The target was the ElaA protein from Lactobacillaceae.

Target sequence: MWKIKKFEELTTDELFEILRLRVSIFVVEQERIYQEVDEVDKHAIHIFNWEDGRVIAYARVFKENDVAVFGRVGVKKSLRGNGLANELMEKIFDVLNSEFKNDKVKIIAQTEVQRFYEKWGFTVIGEPYIHEHTPHIDMQLVK

Starting binder sequence: MEMTPEERKKEKLKEALEVFEEMWDEIEEKHGEKYNNGDFDEEDAEELKEAIENVFLQVLEVLQ

All structures and effects described here were predicted by a structural model and remain unverified by experiment.

With Asn36Asp installed, the binder was predicted to be inferior to the starting design. Aspartate kept the hydrogen bond to target His133, but lost the packing against that ring and the hydrogen bond to the backbone of target Ile33. The poorer packing or the added charge may have been responsible, and Asn36 was retained.

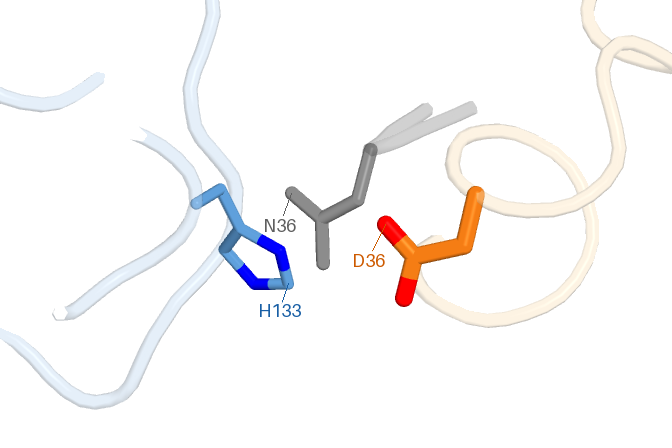
Asn36Asp beside target His133, with the old binder overlaid on the new pose (old side chain gray, new orange, target blue). These views use one predicted model apiece and draw its polar contacts as dashes; the text follows the consensus of the predictions, so the two can differ.

Asn36Gln made no appreciable difference to predicted complex formation. Glutamine also lost the bond to the target's Ile33 backbone, but kept both the hydrogen bond and the packing with His133. This suggested that a neutral amide lying against the histidine mattered more than the backbone bond. The mutation was not kept.

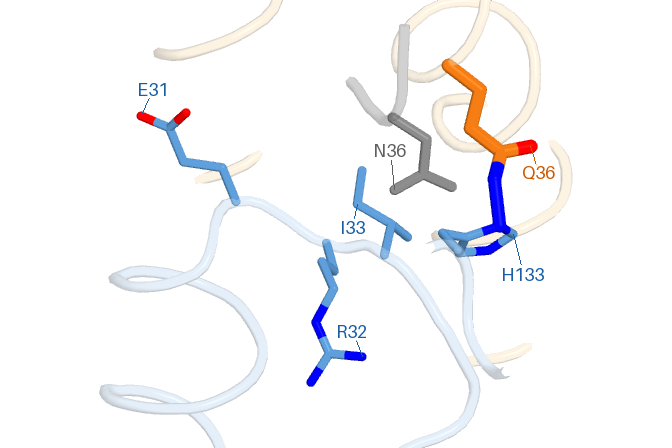
Asn36Gln with target Glu31, Arg32, Ile33 and His133.

The Lys9Arg variant was modelled as beneficial and became the working design. Near the start of binder helix 1, both side chains hydrogen-bonded to the backbone of target Glu8 and Leu10. Arginine's guanidinium group may have met the carbonyls with better geometry, although the unchanged contacts did not explain the gain.

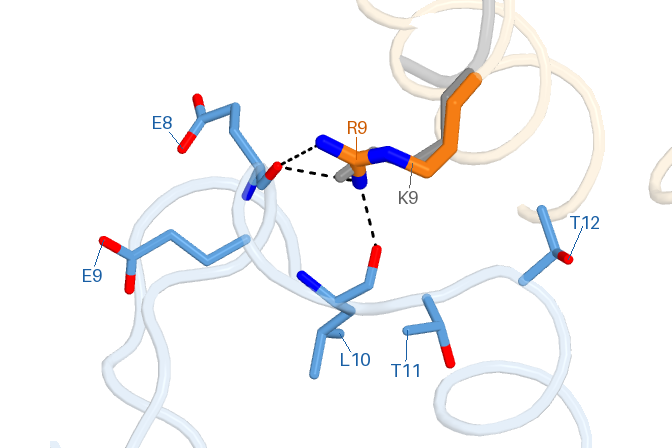
Lys9Arg with target Glu8 through Thr12.

Introduced into helix 1, Glu28Tyr was a setback for predicted binding and was discarded. Tyrosine still lay against target Ile33 and Tyr34, but gave up glutamate's packing and backbone hydrogen bond with Gln35. Binder Glu21 also lost its bond to that glutamine, so the ring probably loosened the hold on this target loop.

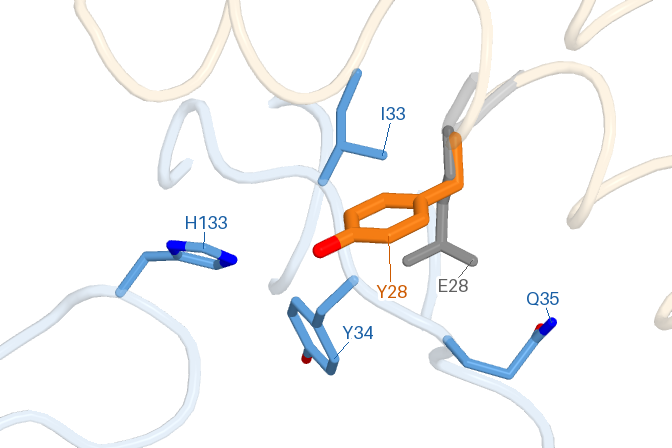
Glu28Tyr with target Ile33, Tyr34, Gln35 and His133.

Against the working design, the Glu21Met variant was predicted to bind more tightly. Glutamate, in helix 1, had sat near the like-charged target Glu39. Methionine preserved the backbone hydrogen bond with target Gln35 and packed against Gln35, Val37 and Asp38, while binder Glu18 gained a salt bridge to target Lys42. Relief of repulsion and added packing probably both helped, and the mutation was carried forward.

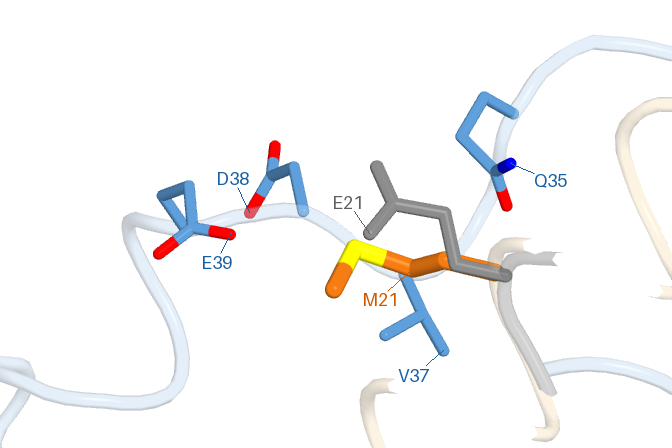
Glu21Met with target Gln35, Val37, Asp38 and Glu39.

The Trp24Phe form was expected to grip the target about as tightly as the working design. Phenylalanine, lacking the indole NH, lost the hydrogen bond to the backbone of target Tyr34, and it no longer reached Val23. It still met target Val27 and Gln35 and now packed against Tyr34, which may have compensated. Trp24 stayed in helix 1.

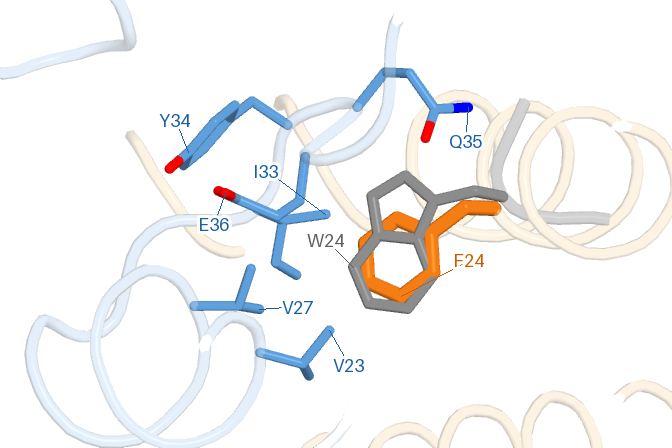
Trp24Phe with target Val23, Val27, Tyr34 and Gln35.

With Glu18Asp installed in helix 1, the binder was computed to be equivalent. The shorter acid maintained the salt bridge to target Lys42, and its new proximity to target Glu39 carried no evident net cost. Glutamate was retained.

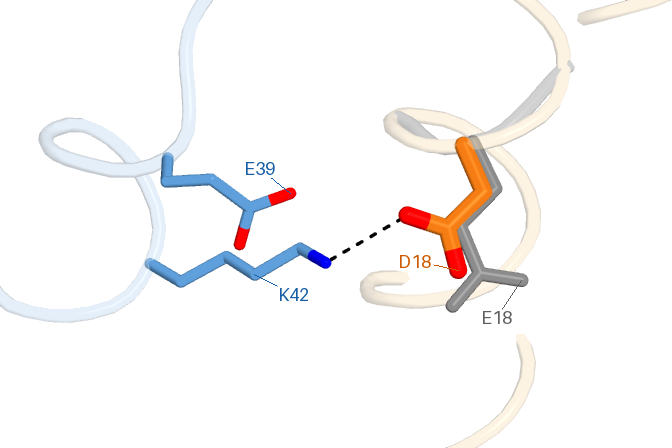
Glu18Asp with target Glu39 and Lys42.

Lys10His left modelled complex formation essentially unchanged and was not adopted. This helix 1 residue kept its contact with target Glu8 and added Phe7, which binder Lys14 now also touched. Binder Lys12 and Leu13 lost contact with target Thr12 and Glu8, respectively, so the gains and losses may have cancelled.

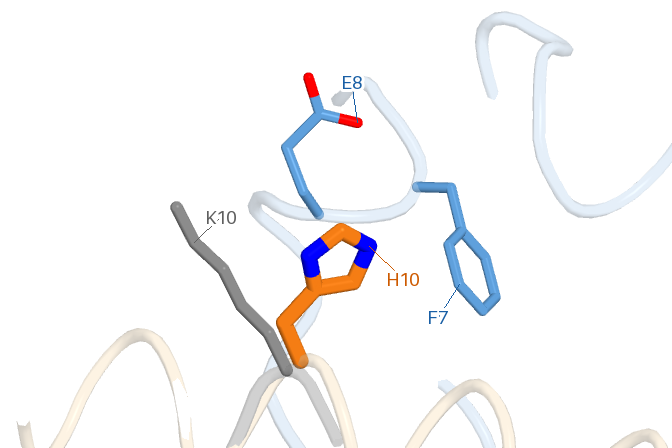
Lys10His with target Phe7 and Glu8.

For the Ala45Trp variant, the computed verdict was favorable. Alanine in helix 2 had made no lasting contact, whereas the indole reached Glu31 and Ile33 in the target loop. Binder Phe40 also met target Ile33, and binder Tyr35 gained packing with target His133 and a hydrogen bond to the Glu31 backbone. Fuller enclosure of the loop apparently outweighed the contacts that binder Leu17 and Met21 lost with target Val37 and Gln35, respectively. Trp45 joined the working design.

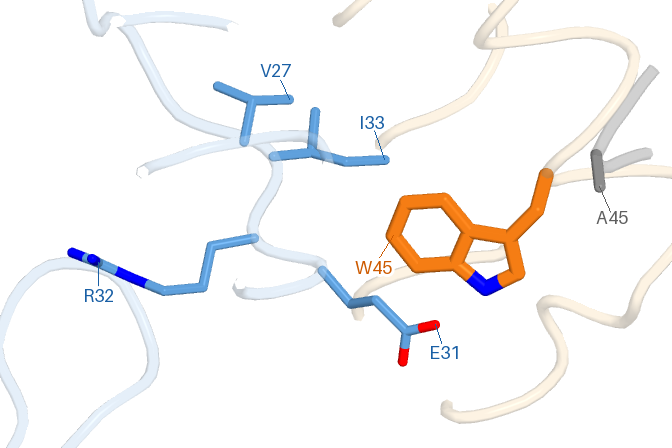
Ala45Trp with target Val27, Glu31, Arg32 and Ile33.

Introduced into helix 2, Ile52Tyr impaired predicted binding and was rejected. Tyrosine preserved isoleucine's contact with target Val23 and extended to Val28. Despite that added reach, a bulky ring with a polar hydroxyl may have fitted this aliphatic surface poorly.

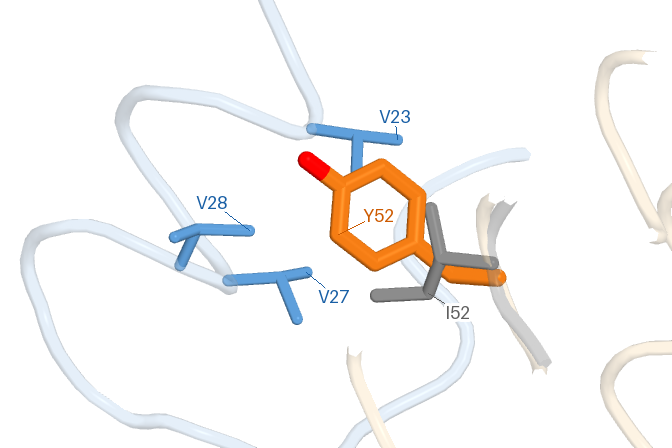
Ile52Tyr with target Val23, Val27 and Val28.

The Leu63Ile variant and the working design were predicted to bind about equally. At the end of helix 2, either isomer covered target Thr12 and Phe16, with small packing changes elsewhere, suggesting that the position of the branch mattered little. Leu63 remained.

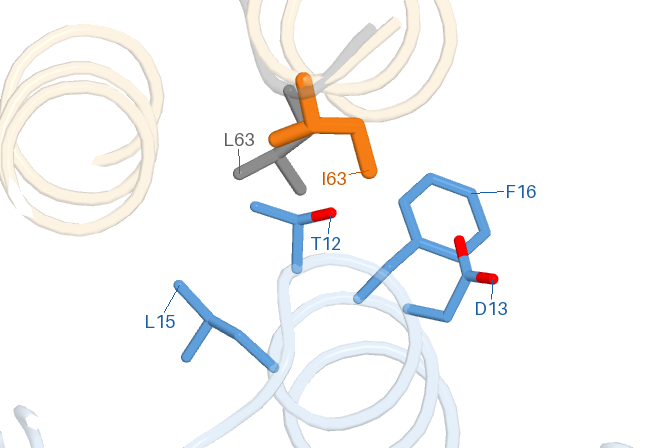
Leu63Ile with target Thr12, Asp13, Leu15 and Phe16.

The Phe56His form was expected to hold the target far less tightly and was dropped. From helix 2, phenylalanine had spanned Phe16, Leu19, Arg20 and Val23 along a target helix. Histidine lost only Leu19 among these, so the size of the penalty probably also reflected the burial of a polar ring in a largely hydrophobic patch.

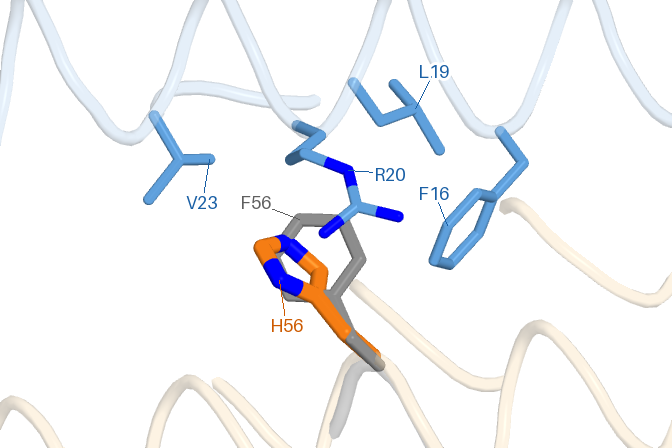
Phe56His with target Phe16, Leu19, Arg20 and Val23.

With Phe40Leu installed in the loop between its helices, the binder was predicted to be greatly inferior. Leucine failed to sustain phenylalanine's contact with target Ile33. Binder Tyr35 also lost its contacts with target Glu31 and His133, and binder Trp45 parted from Glu31. Phe40, which was retained, therefore seemed to organize the neighboring aromatic residues around the target loop.

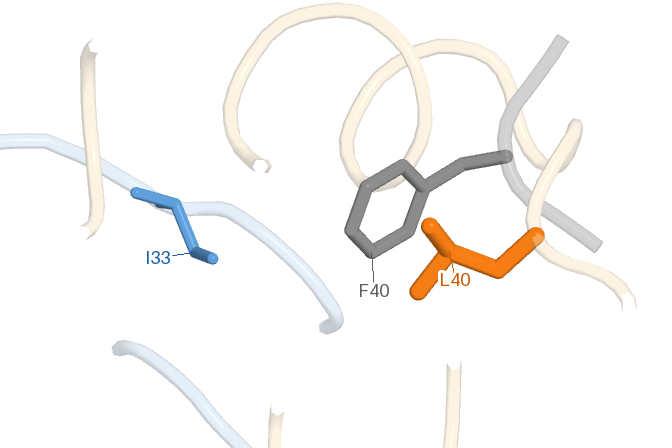
Phe40Leu with target Ile33.

Asp25Gly had little consequence for predicted complex formation. It removed a hydrogen bond from helix 1 to target Gln35, and binder Glu28 ceased to touch target Tyr34. Both contacts appeared dispensable, but the working design kept Asp25.

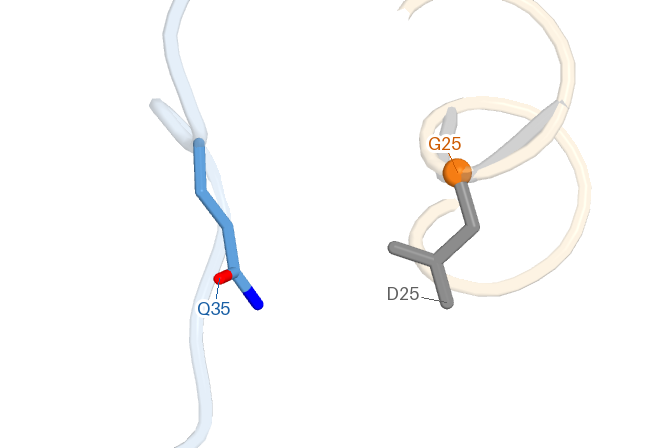
Asp25Gly with target Gln35.

The Leu13Met variant was modelled as inconsequential and was set aside. From helix 1, methionine touched the same target residues as leucine: Phe7, Glu8, Leu10, Thr12 and Leu15. Its flexible, similarly sized side chain presumably adapted to the same space.

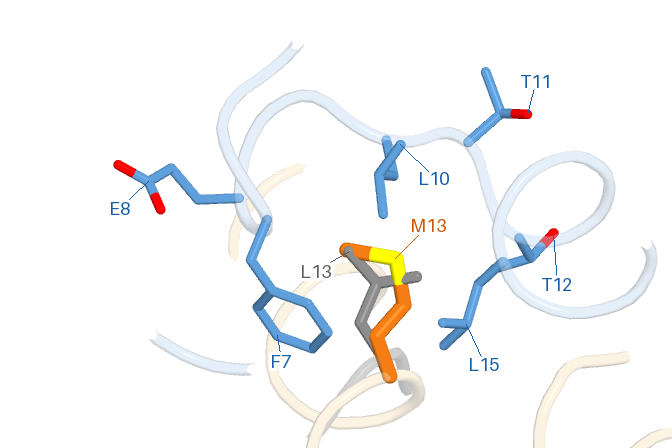
Leu13Met with target Phe7, Glu8, Leu10, Thr12 and Leu15.

Introduced into the working design, Ile52Thr was neutral for predicted binding and was not retained. Threonine only grazed target Val23, against which isoleucine had packed. Together with the tyrosine result, this implied that the position tolerated a smaller, even polar, side chain more readily than extra bulk.

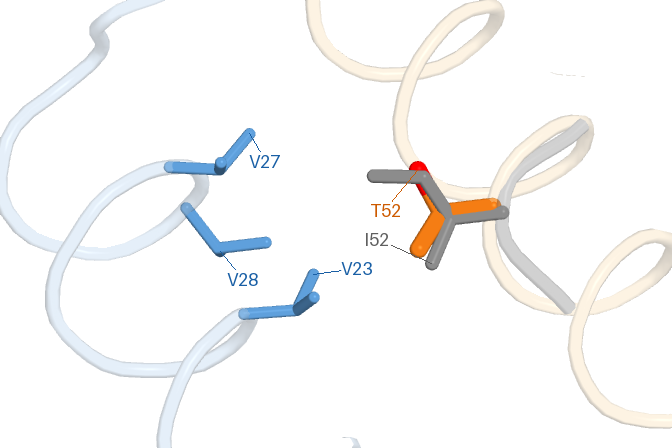
Ile52Thr with target Val23, Val27 and Val28.

Relative to the working design, the Leu13Phe variant was computed to bind much more weakly. The ring exchanged leucine's contact with target Glu8 for one with Thr11. Binder Lys10 also lost target Glu8, and binder Leu17 lost target Leu19 and Asp41. Unlike methionine, the rigid ring may have wedged this part of helix 1 away from the target, and leucine was kept.

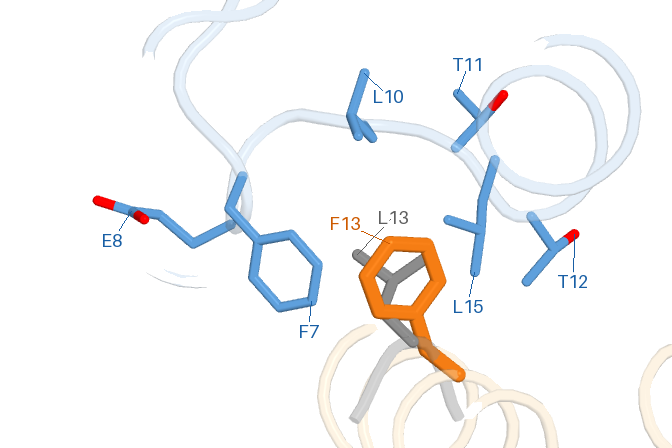
Leu13Phe with target Phe7, Glu8, Leu10, Thr11, Thr12 and Leu15.

The Ala16Val form had a far weaker predicted grip on the target and was discarded. Alanine in helix 1 had only brushed target Leu15, whereas valine packed against it, while binder Lys10 and Glu28 lost target Glu8 and Tyr34, respectively. These shifts did not readily explain so large a loss; crowding or valine's lower helix propensity may have contributed.

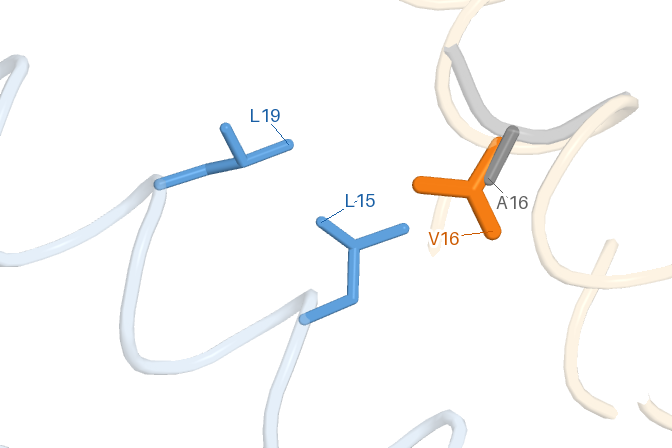
Ala16Val with target Leu15 and Leu19.

With Met21Pro installed, the binder was modelled as inferior. A backbone hydrogen bond with target Gln35 returned, but methionine's packing against Val37 and Asp38 disappeared. Binder Leu17 lost target Leu15 and Leu19, and binder Glu18 lost its salt bridge to target Lys42. Proline, which lacks a backbone NH, probably distorted helix 1, and Met21 was retained.

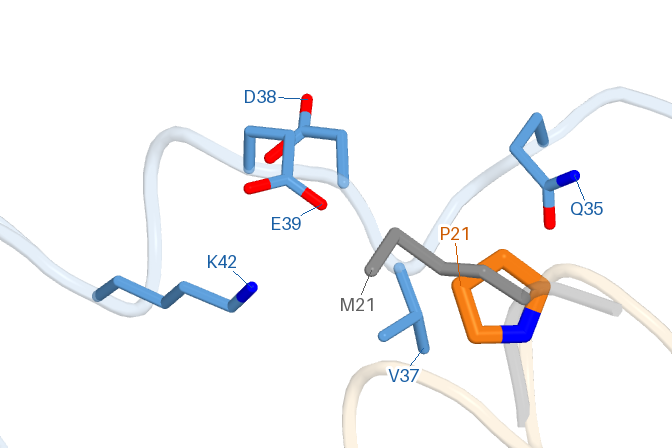
Met21Pro with target Gln35, Val37, Asp38, Glu39 and Lys42.

The best design overall combined Lys9Arg, Glu21Met and Ala45Trp. It was predicted to bind far better than the starting design, and its interface was modelled with confidence.

Final binder sequence: MEMTPEERRKEKLKEALEVFMEMWDEIEEKHGEKYNNGDFDEEDWEELKEAIENVFLQVLEVLQ

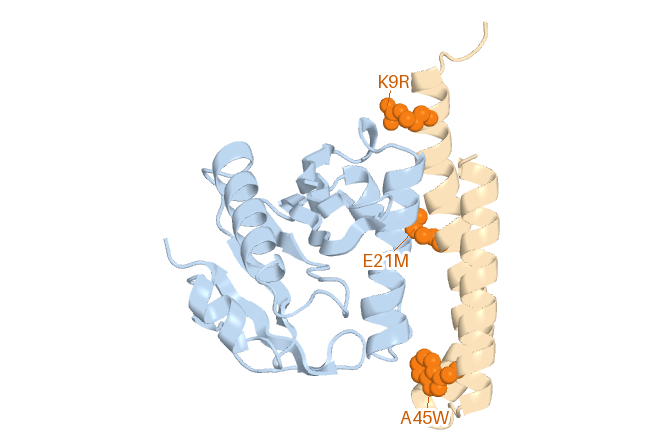
The final complex, with the target pale blue, the binder pale orange, and the binder's Arg9, Met21 and Trp45 side chains as orange spheres.

Against the target's helical surface, the predictions favored closely fitted hydrophobic binder residues: leucine or methionine at 13, a small alanine at 16 and phenylalanine at 56, with Leu17, Phe20, Leu60 and Leu63 supplying further packing. Around the target loop bearing Ile33, they favored an aromatic cluster of binder Tyr35, Phe40 and Trp45. Elsewhere on the binder, they preferred arginine at 9 facing the target backbone, uncharged methionine at 21 beside the target's acidic Asp38 and Glu39, glutamate over tyrosine at 28, and a neutral amide over aspartate at 36. Binder positions 10, 18, 24, 25 and 63 tolerated the substitutions tried. The predictions disfavored added bulk at 13, 16 and 52, a polar ring at 56, loss of the ring at 40, and proline at 21.